The target is an acyl carrier protein from Actinomycetes.

Target sequence: MTPQKARELAALSLEMVAPNIDTARVGWDADLREDLGLDSLDFLSFVEGLSDESGLRIEEDDYPELFTLNGCVAYLTRQA

Starting antibody Fv, numbered sequentially along each chain: VH: QVQLQQWGAGLLKPSETLSLTCGVYGESLRRYIWSWVRQPPGKRLEWIGEIFGSGSTNYHPSLKSRVTISLDMSKNQFSLNLTSVTAADTAVYFCAREGFSIDDSLDPWGQGTLVTVSS VL: DIQMTQSPSFVSASVGDRVTITCRASQGIRNSLAWYQQKPGKAPKLVIYAASNLQSGVPSRFSGSGSGTEFTLTISSLQPEDFATYYCQHDYDLSSFGQGTKLEIK

A model of the two together, with the target as the first chain:
């Protein structure tokens, strides 16, 4: 997908699990777990949202890149 | 299942503003990408533009100075405004939904609205 | 701008025939290509997405192939309901459509 669509999807997916986070103000290199406070279940729900909407199969080996919104954009843009 | 229904004035004079609305049923505008496409009589489909649930837009370069696509989240509707119309803008206008999948496809579509610009 | 060129512009065929329609992009679009069927007075209907994936509810006689700049839609055995105009579309950058291929009964 395009970088623009990847950014929109990453922001949407985070909003769905953490609606109190303003994706227009959050640092897109911030760690979703350590900096933004997502617990294990929130993070897995976030990844499931990315997978469902993109149609991509996301495996545990991919997770380290998905801890930041910019990492998600890079992953989605590669059309893995 | 998602359904799109569209409405608006079908007969315009040159220099008027085309205004169409698409109602979205069965899904929130926030989740998807929403597009307008037109088809002049007997000619190919022409993509006009799209709007994201965030409000971000992309427009075809040839129309960008005259086109505005907008959301109304409270009514779950999105709209097309095309200013300064001419006979070249006579077409059937369709709204459509696009997903975030890697396939970039339009499904479903609205029923279409014929807009005629008189001479 | 990425331009899409379809060939042929017209196909005259009989029920039971195999038909292939080609779409060429002016630059690489990977697999970001969809095929639509449109009947007169109706909105287009999605047939194939991501170059080769069959949309739900579309008969298996339809298939798509290709990547990069060359793509094909194939109907393996034409049925009466398949006579329509077919369009390819990319959305790799800004979206655009091919000029269409009209499939007519012989």
């Amino acid at each position: 997908m395009t970088p623009q669509k990847a950014r929109e999807l990453a922001a949407l997916s985070l909003e769905m699990v953490a609606p109190n986070i303003d994706t227009a103000r959050v640092g897109w290199d911030a760690d979703l777990r350590e900096d933004l406070g997502l617990d294990s279940l929130d993070f897995l729900s976030f990844v499931e949202g990315l997978s469902d909407e993109s149609g991509l199969r996301i495996e545990e080996d991919d997770y380290p890149e998905l801890f930041t919104l910019n990492g998600c954009v890079a992953y989605l843009t590669r059309q893995a | 299942q998602v359904q799109l229904q569209q409405w608006g004035a079908g007969l315009l004079k040159p220099s008027e503003t085309l205004s169409l609305t698409c109602g979205v049923y069965g899904e929130s505008l926030r989740r998807y990408i929403w597009s307008w496409v037109r088809q002049p009589p007997g000619k190919r489909l022409e993509w006009i533009g799209e709007i994201f649930g965030s409000g971000s837009t992309n427009y075809h370069p040839s129309l960008k100075s005259r086109v505005t696509i907008s959301l109304d989240m409270s009514k779950n509707q999105f709209s097309l405004n095309l200013t300064s119309v001419t006979a070249a803008d006579t077409a059937v206008y369709f709204c459509a939904r696009e997903g975030f999948s890697i396939d970039d496809s339009l499904d479903p579509w609205g029923q279409g609205t014929l807009v005629t610009v008189s001479s | 701008d990425i331009q899409m060129t379809q060939s042929p512009s017209f196909v005259s065929a009989s029920v039971g025939d195999r038909v292939t329609i080609t779409c060429r992009a002016s630059q690489g679009i990977r697999n970001s290509l969809a095929w639509y069927q449109q009947k007169p007075g109706k909105a287009p209907k999605l047939v194939i997405y991501a170059a080769s994936n069959l949309q739900s509810g579309v008969p298996s006689r339809f298939s798509g192939s290709g990547s990069g700049t060359e793509f094909t839609l194939t109907i393996s055995s034409l049925q009466p309901e398949d006579f329509a105009t077919y369009y390819c579309q990319h959305d790799y950058d800004l979206s655009s459509f091919g000029q269409g291929t009209k499939l007519e009964i012989k």

Every structure and binding effect described here is a computational prediction, not a measurement.

What does VH S101P do in CDR-H3?

Result: The modelled interaction is essentially unchanged, so the starting design remains the incumbent, the best so far. Serine makes a backbone hydrogen bond with target E53. Proline, which has no backbone NH, loses that bond but rests against target M1, L9 and E53, perhaps an even trade.

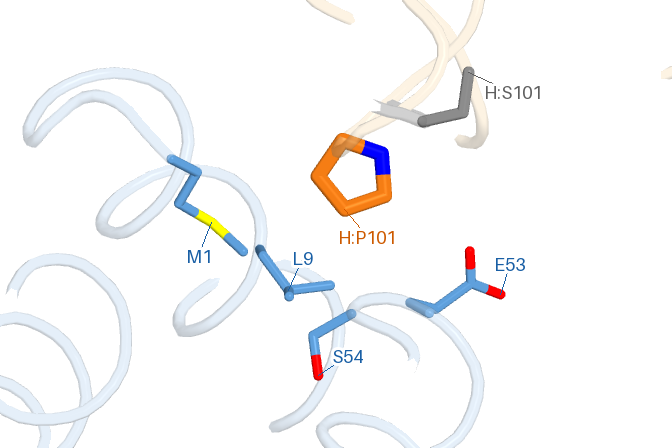
VH S101P near target M1, L9, E53 and S54, with the old binder laid onto the new pose; old side chains are gray, new ones orange and target residues blue. Dashes in these pictures mark polar contacts in a single prediction; the text counts only contacts that most of the models share.

How do VH R30W and F52R fare together?

Result: This variant scores far below the incumbent and cannot be docked reliably. The mutations remove a CDR-H1 salt bridge to target E15 and a CDR-H2 ring lying against target Q4, K5 and E8. Either loss could be responsible.

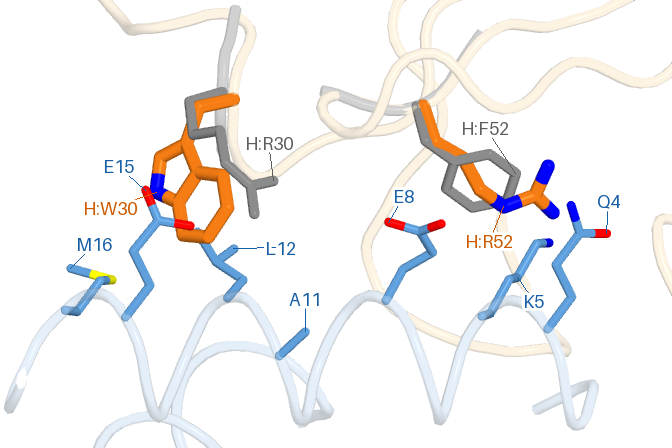
VH R30W and F52R laid onto the earlier pose, near target Q4, K5, E8, L12 and E15.

What about combining VH F52Y with S101R?

Result: The modelled interaction gets stronger, and this variant becomes the incumbent. Tyrosine keeps the ring against target Q4, K5 and E8. Arginine preserves the backbone bond to target E53 and adds contact with target S54 and G55, while neighboring VH I102 reaches target Q79. The added contact may help, but neither mutation can be credited separately.

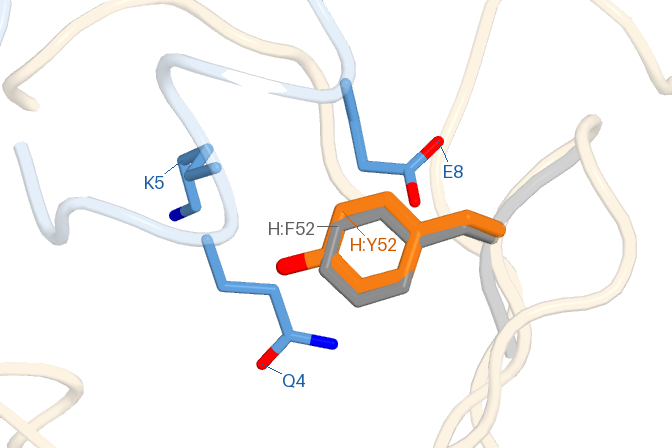
VH F52Y beside target Q4, K5 and E8.

What happens with VH R31I and S54F?

Result: The predicted effect is strongly negative, and the model finds no convincing binding mode. VH R31 forms a salt bridge with target E53, and VH S54 a hydrogen bond with target E8. Hydrophobic side chains can supply neither, though their shares of the damage are unknown.

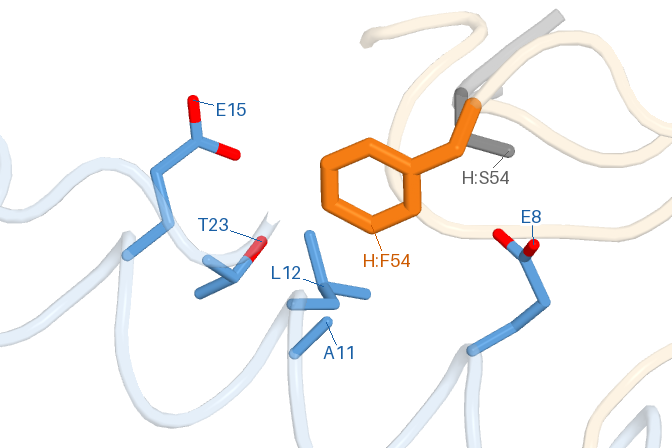
VH S54F near target E8, A11, L12 and E15.

How does VH I102S affect CDR-H3?

Result: The predicted effect is neutral, and the incumbent stays. Isoleucine sits against target L56, Q79 and A80, whereas serine only grazes target M1, S54, Q79 and A80. The hydrophobic contact here seems to contribute little.

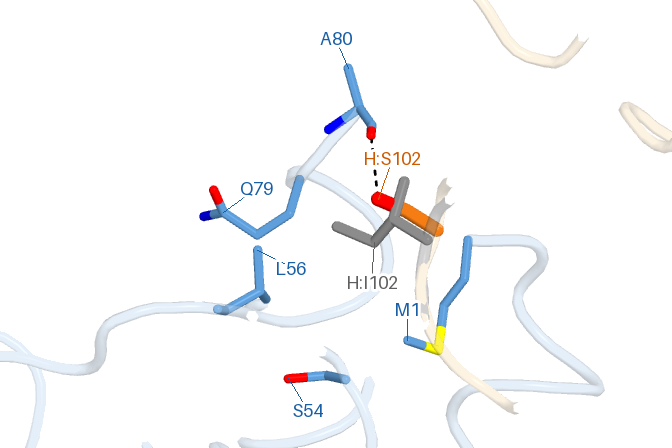
VH I102S near target M1, S54, L56, Q79 and A80.

What does VH S54N change in CDR-H2?

Result: The modelled interaction gets much weaker. Asparagine still hydrogen-bonds to target E8, and VH R30 gains a salt bridge to the same glutamate. However, VH S56 loses its bond to target E8, and VH I102 leaves target Q79. The larger side chain may disturb a close arrangement of serines around the carboxylate.

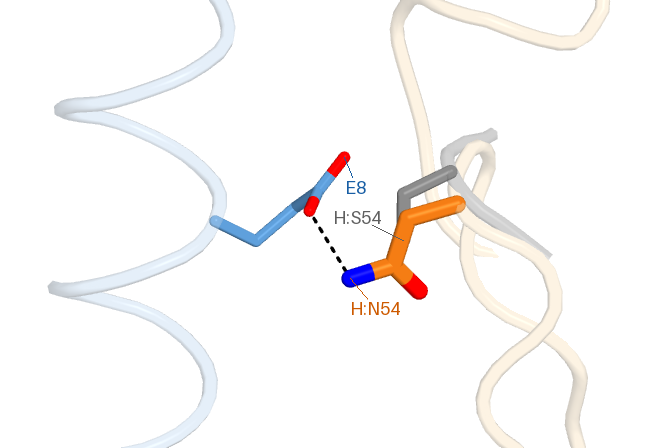
VH S54N beside target E8.

What is the effect of VH F100V?

Result: The mutation is predicted to destabilize the complex severely, leaving its geometry uncertain. In the incumbent, this CDR-H3 phenylalanine lies across K5, E8 and L9 on a target helix. A short, branched valine probably cannot cover that surface.

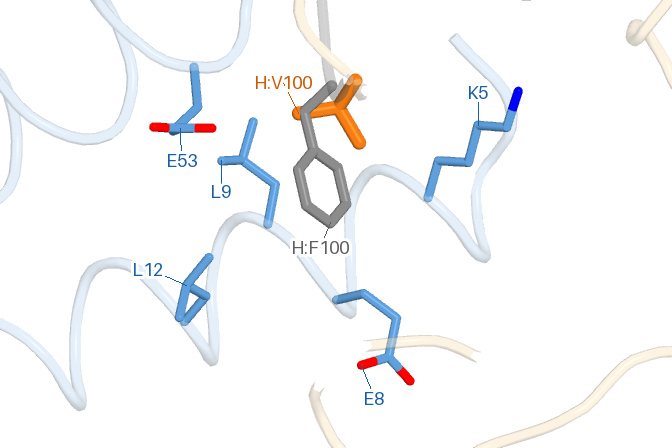
VH F100V near target K5, E8, L9, L12 and E53.

How does VH I102N compare?

Result: It scores level with the incumbent and is not kept. Asparagine exchanges isoleucine's contacts with target L56, Q79 and A80 for a hydrogen bond to the backbone of target Q79. Together with the serine variant, this suggests a tolerant position.

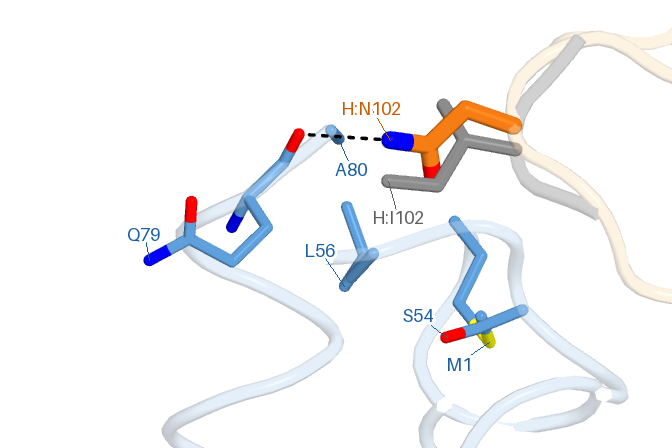
VH I102N near target M1, S54, L56, Q79 and A80.

What follows from VH Y52G?

Result: The predicted effect is large and negative. Where tyrosine covers target Q4, K5 and E8, glycine just brushes Q4 and E8. The backbones of VH G53 and S54 gain hydrogen bonds to target E8, but VH S56 and N58 lose theirs to target E8 and Q4, respectively. The ring appears both to provide contact and to position its neighbors.

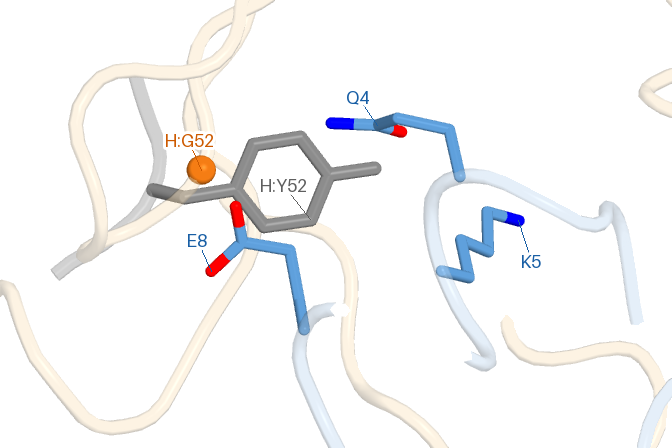
VH Y52G near target Q4, K5 and E8.

And VH F100Y?

Result: This mutation is predicted to stabilize the complex and joins the incumbent. Tyrosine retains the contacts with target K5, E8 and L9 and also reaches target E53. Its hydroxyl plausibly suits that acidic neighbor, although no new hydrogen bond is seen.

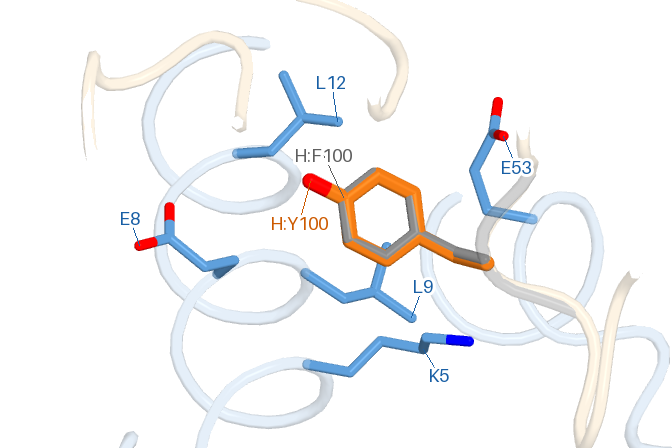
VH F100Y near target K5, E8, L9, L12 and E53.

What does VH Y100L do at the same position?

Result: The variant scores far below the incumbent. Leucine still meets target K5, E8 and L9 but misses E53, and new backbone bonds from VH G99 and R101 to target K5 do not compensate. Since valine also fares badly, the site seems to need a broad aromatic face more than hydrophobicity alone.

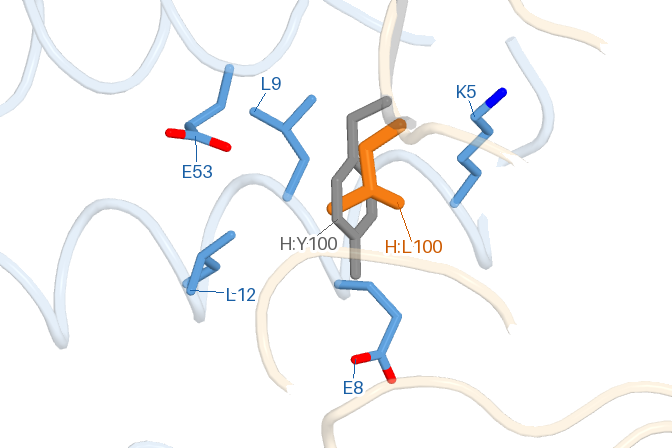
VH Y100L near target K5, E8, L9, L12 and E53.

How does VH Y52N play out?

Result: The modelled interaction gets far weaker, with no dependable placement of the antibody. Asparagine is polar enough for target Q4, K5 and E8, but it probably lacks the area to cover their aliphatic stems as a ring can.

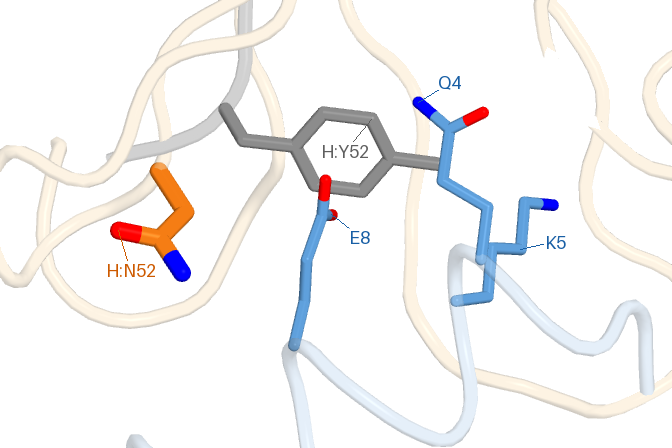
VH Y52N near target Q4, K5 and E8.

What about VL Y92H, in CDR-L3?

Result: The predicted effect is positive, making this the new incumbent. Tyrosine and histidine both make only glancing contact with target T2. Elsewhere, VH R101 loses touch with target S54, and VH I102 with target A80. These contacts do not explain the gain.

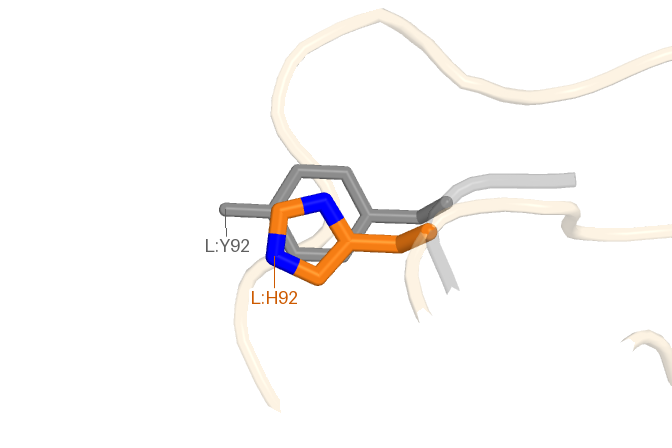
VL Y92H, with no target residue close enough to be drawn.

What comes of VH E98F?

Result: It is predicted to destabilize the complex greatly, and no trustworthy structure emerges. This CDR-H3 glutamate forms a salt bridge with target K5, as does VL D91. Phenylalanine removes the charge and adds bulk, likely a poor environment for the lysine's amino group.

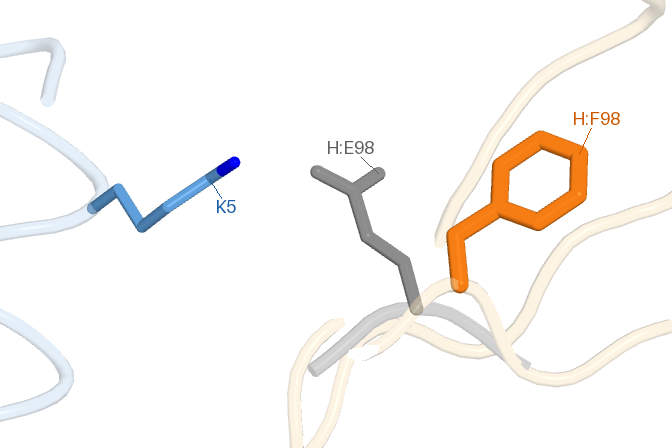
VH E98F laid onto the earlier pose, near target K5.

How about VH G99I, one residue along?

Result: The modelled interaction gets weaker. Neither residue touches the target consistently, yet VH Y100 loses target E53, and VH I102 loses target L56 and Q79. Glycine may permit a CDR-H3 shape that the more constrained isoleucine cannot adopt.

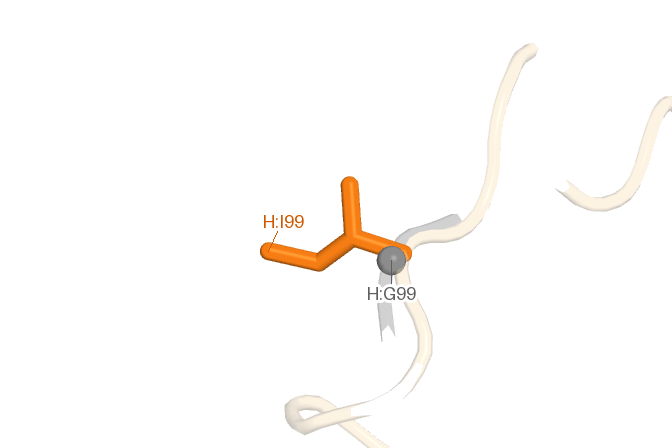
VH G99I, with no target residue close enough to be drawn.

What if VH R31T accompanies Y52G?

Result: The pair scores far below the incumbent. Threonine gives up the salt bridge to target E53 and only skims target L12, while glycine keeps just a faint contact with target E8. VH S56 and N58 again lose their hydrogen bonds, despite a new one from the VH S54 backbone to target E8. Y52G is already very damaging alone, so the cost of R31T is unclear.

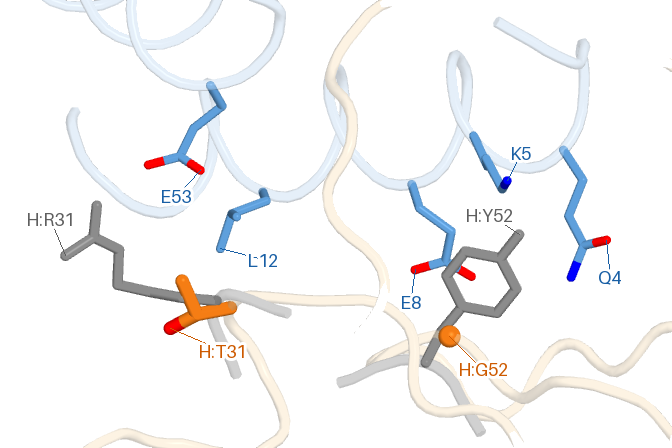
VH R31T and Y52G near target Q4, K5, E8, L12 and E53.

What does VH I33S do in CDR-H1?

Result: The predicted effect is sharply negative. Isoleucine leans against target K5, whereas serine makes no lasting contact. The lysine picks up a backbone bond from VH G99 but loses its salt bridge to VL D91. The isoleucine may help hold it in place between its acidic partners.

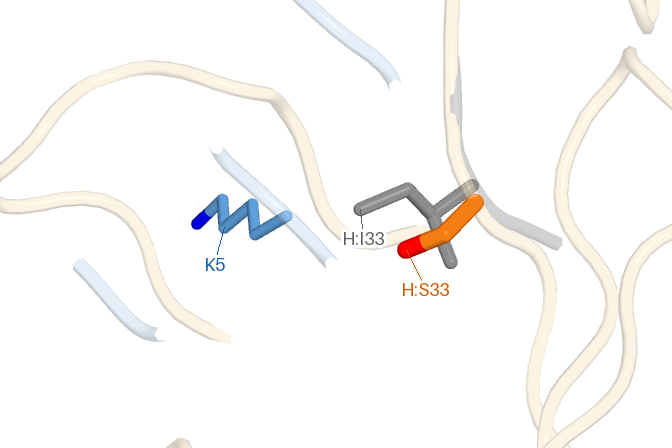
VH I33S near target K5.

The best design overall carries VH F52Y, F100Y and S101R, plus VL Y92H. It scores far above the starting design, and its interface is predicted with confidence.

Final sequence: VH: QVQLQQWGAGLLKPSETLSLTCGVYGESLRRYIWSWVRQPPGKRLEWIGEIYGSGSTNYHPSLKSRVTISLDMSKNQFSLNLTSVTAADTAVYFCAREGYRIDDSLDPWGQGTLVTVSS VL: DIQMTQSPSFVSASVGDRVTITCRASQGIRNSLAWYQQKPGKAPKLVIYAASNLQSGVPSRFSGSGSGTEFTLTISSLQPEDFATYYCQHDHDLSSFGQGTKLEIK

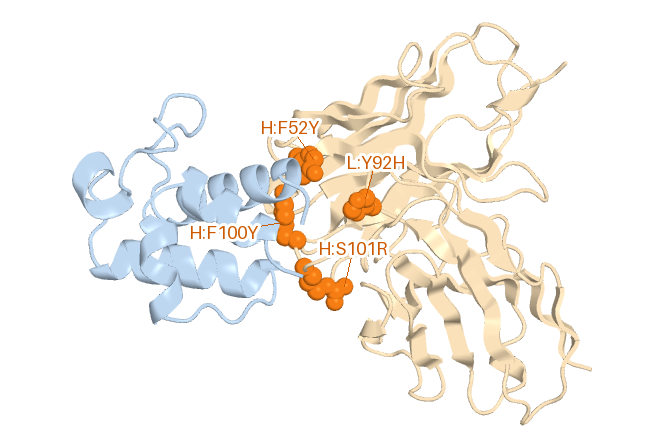
The final complex, with the target pale blue, the binder pale orange and side chains that differ from the start as orange spheres.

For this target, the predictions favor a binder built around K5 and E8 on its N-terminal helix. Target K5 wants acidic partners at VH E98 and VL D91, with hydrophobic support from VH I33. Target E8 takes hydrogen bonds from the small hydroxyl side chains of VH S54 and S56, and target Q4 takes one from VH N58. Aromatic rings at VH 52 and 100 cover this helix, with tyrosine preferred at 100.

Around that core, the favored designs keep VH R30 and R31 paired with target E15 and E53, although neither arginine is tested alone. VH R101 helps in the predictions only as part of a pair with Y52, its own share unknown, and VL H92 is favored for no evident reason. VH 102 tolerates hydrophobic and polar residues alike.

The models argue against replacing either ring with a nonaromatic side chain, enlarging VH S54 or G99, shrinking VH I33, or swapping VH E98 for a bulky hydrophobe. A new hydrogen bond is no assurance of a predicted gain when it comes at the expense of this arrangement.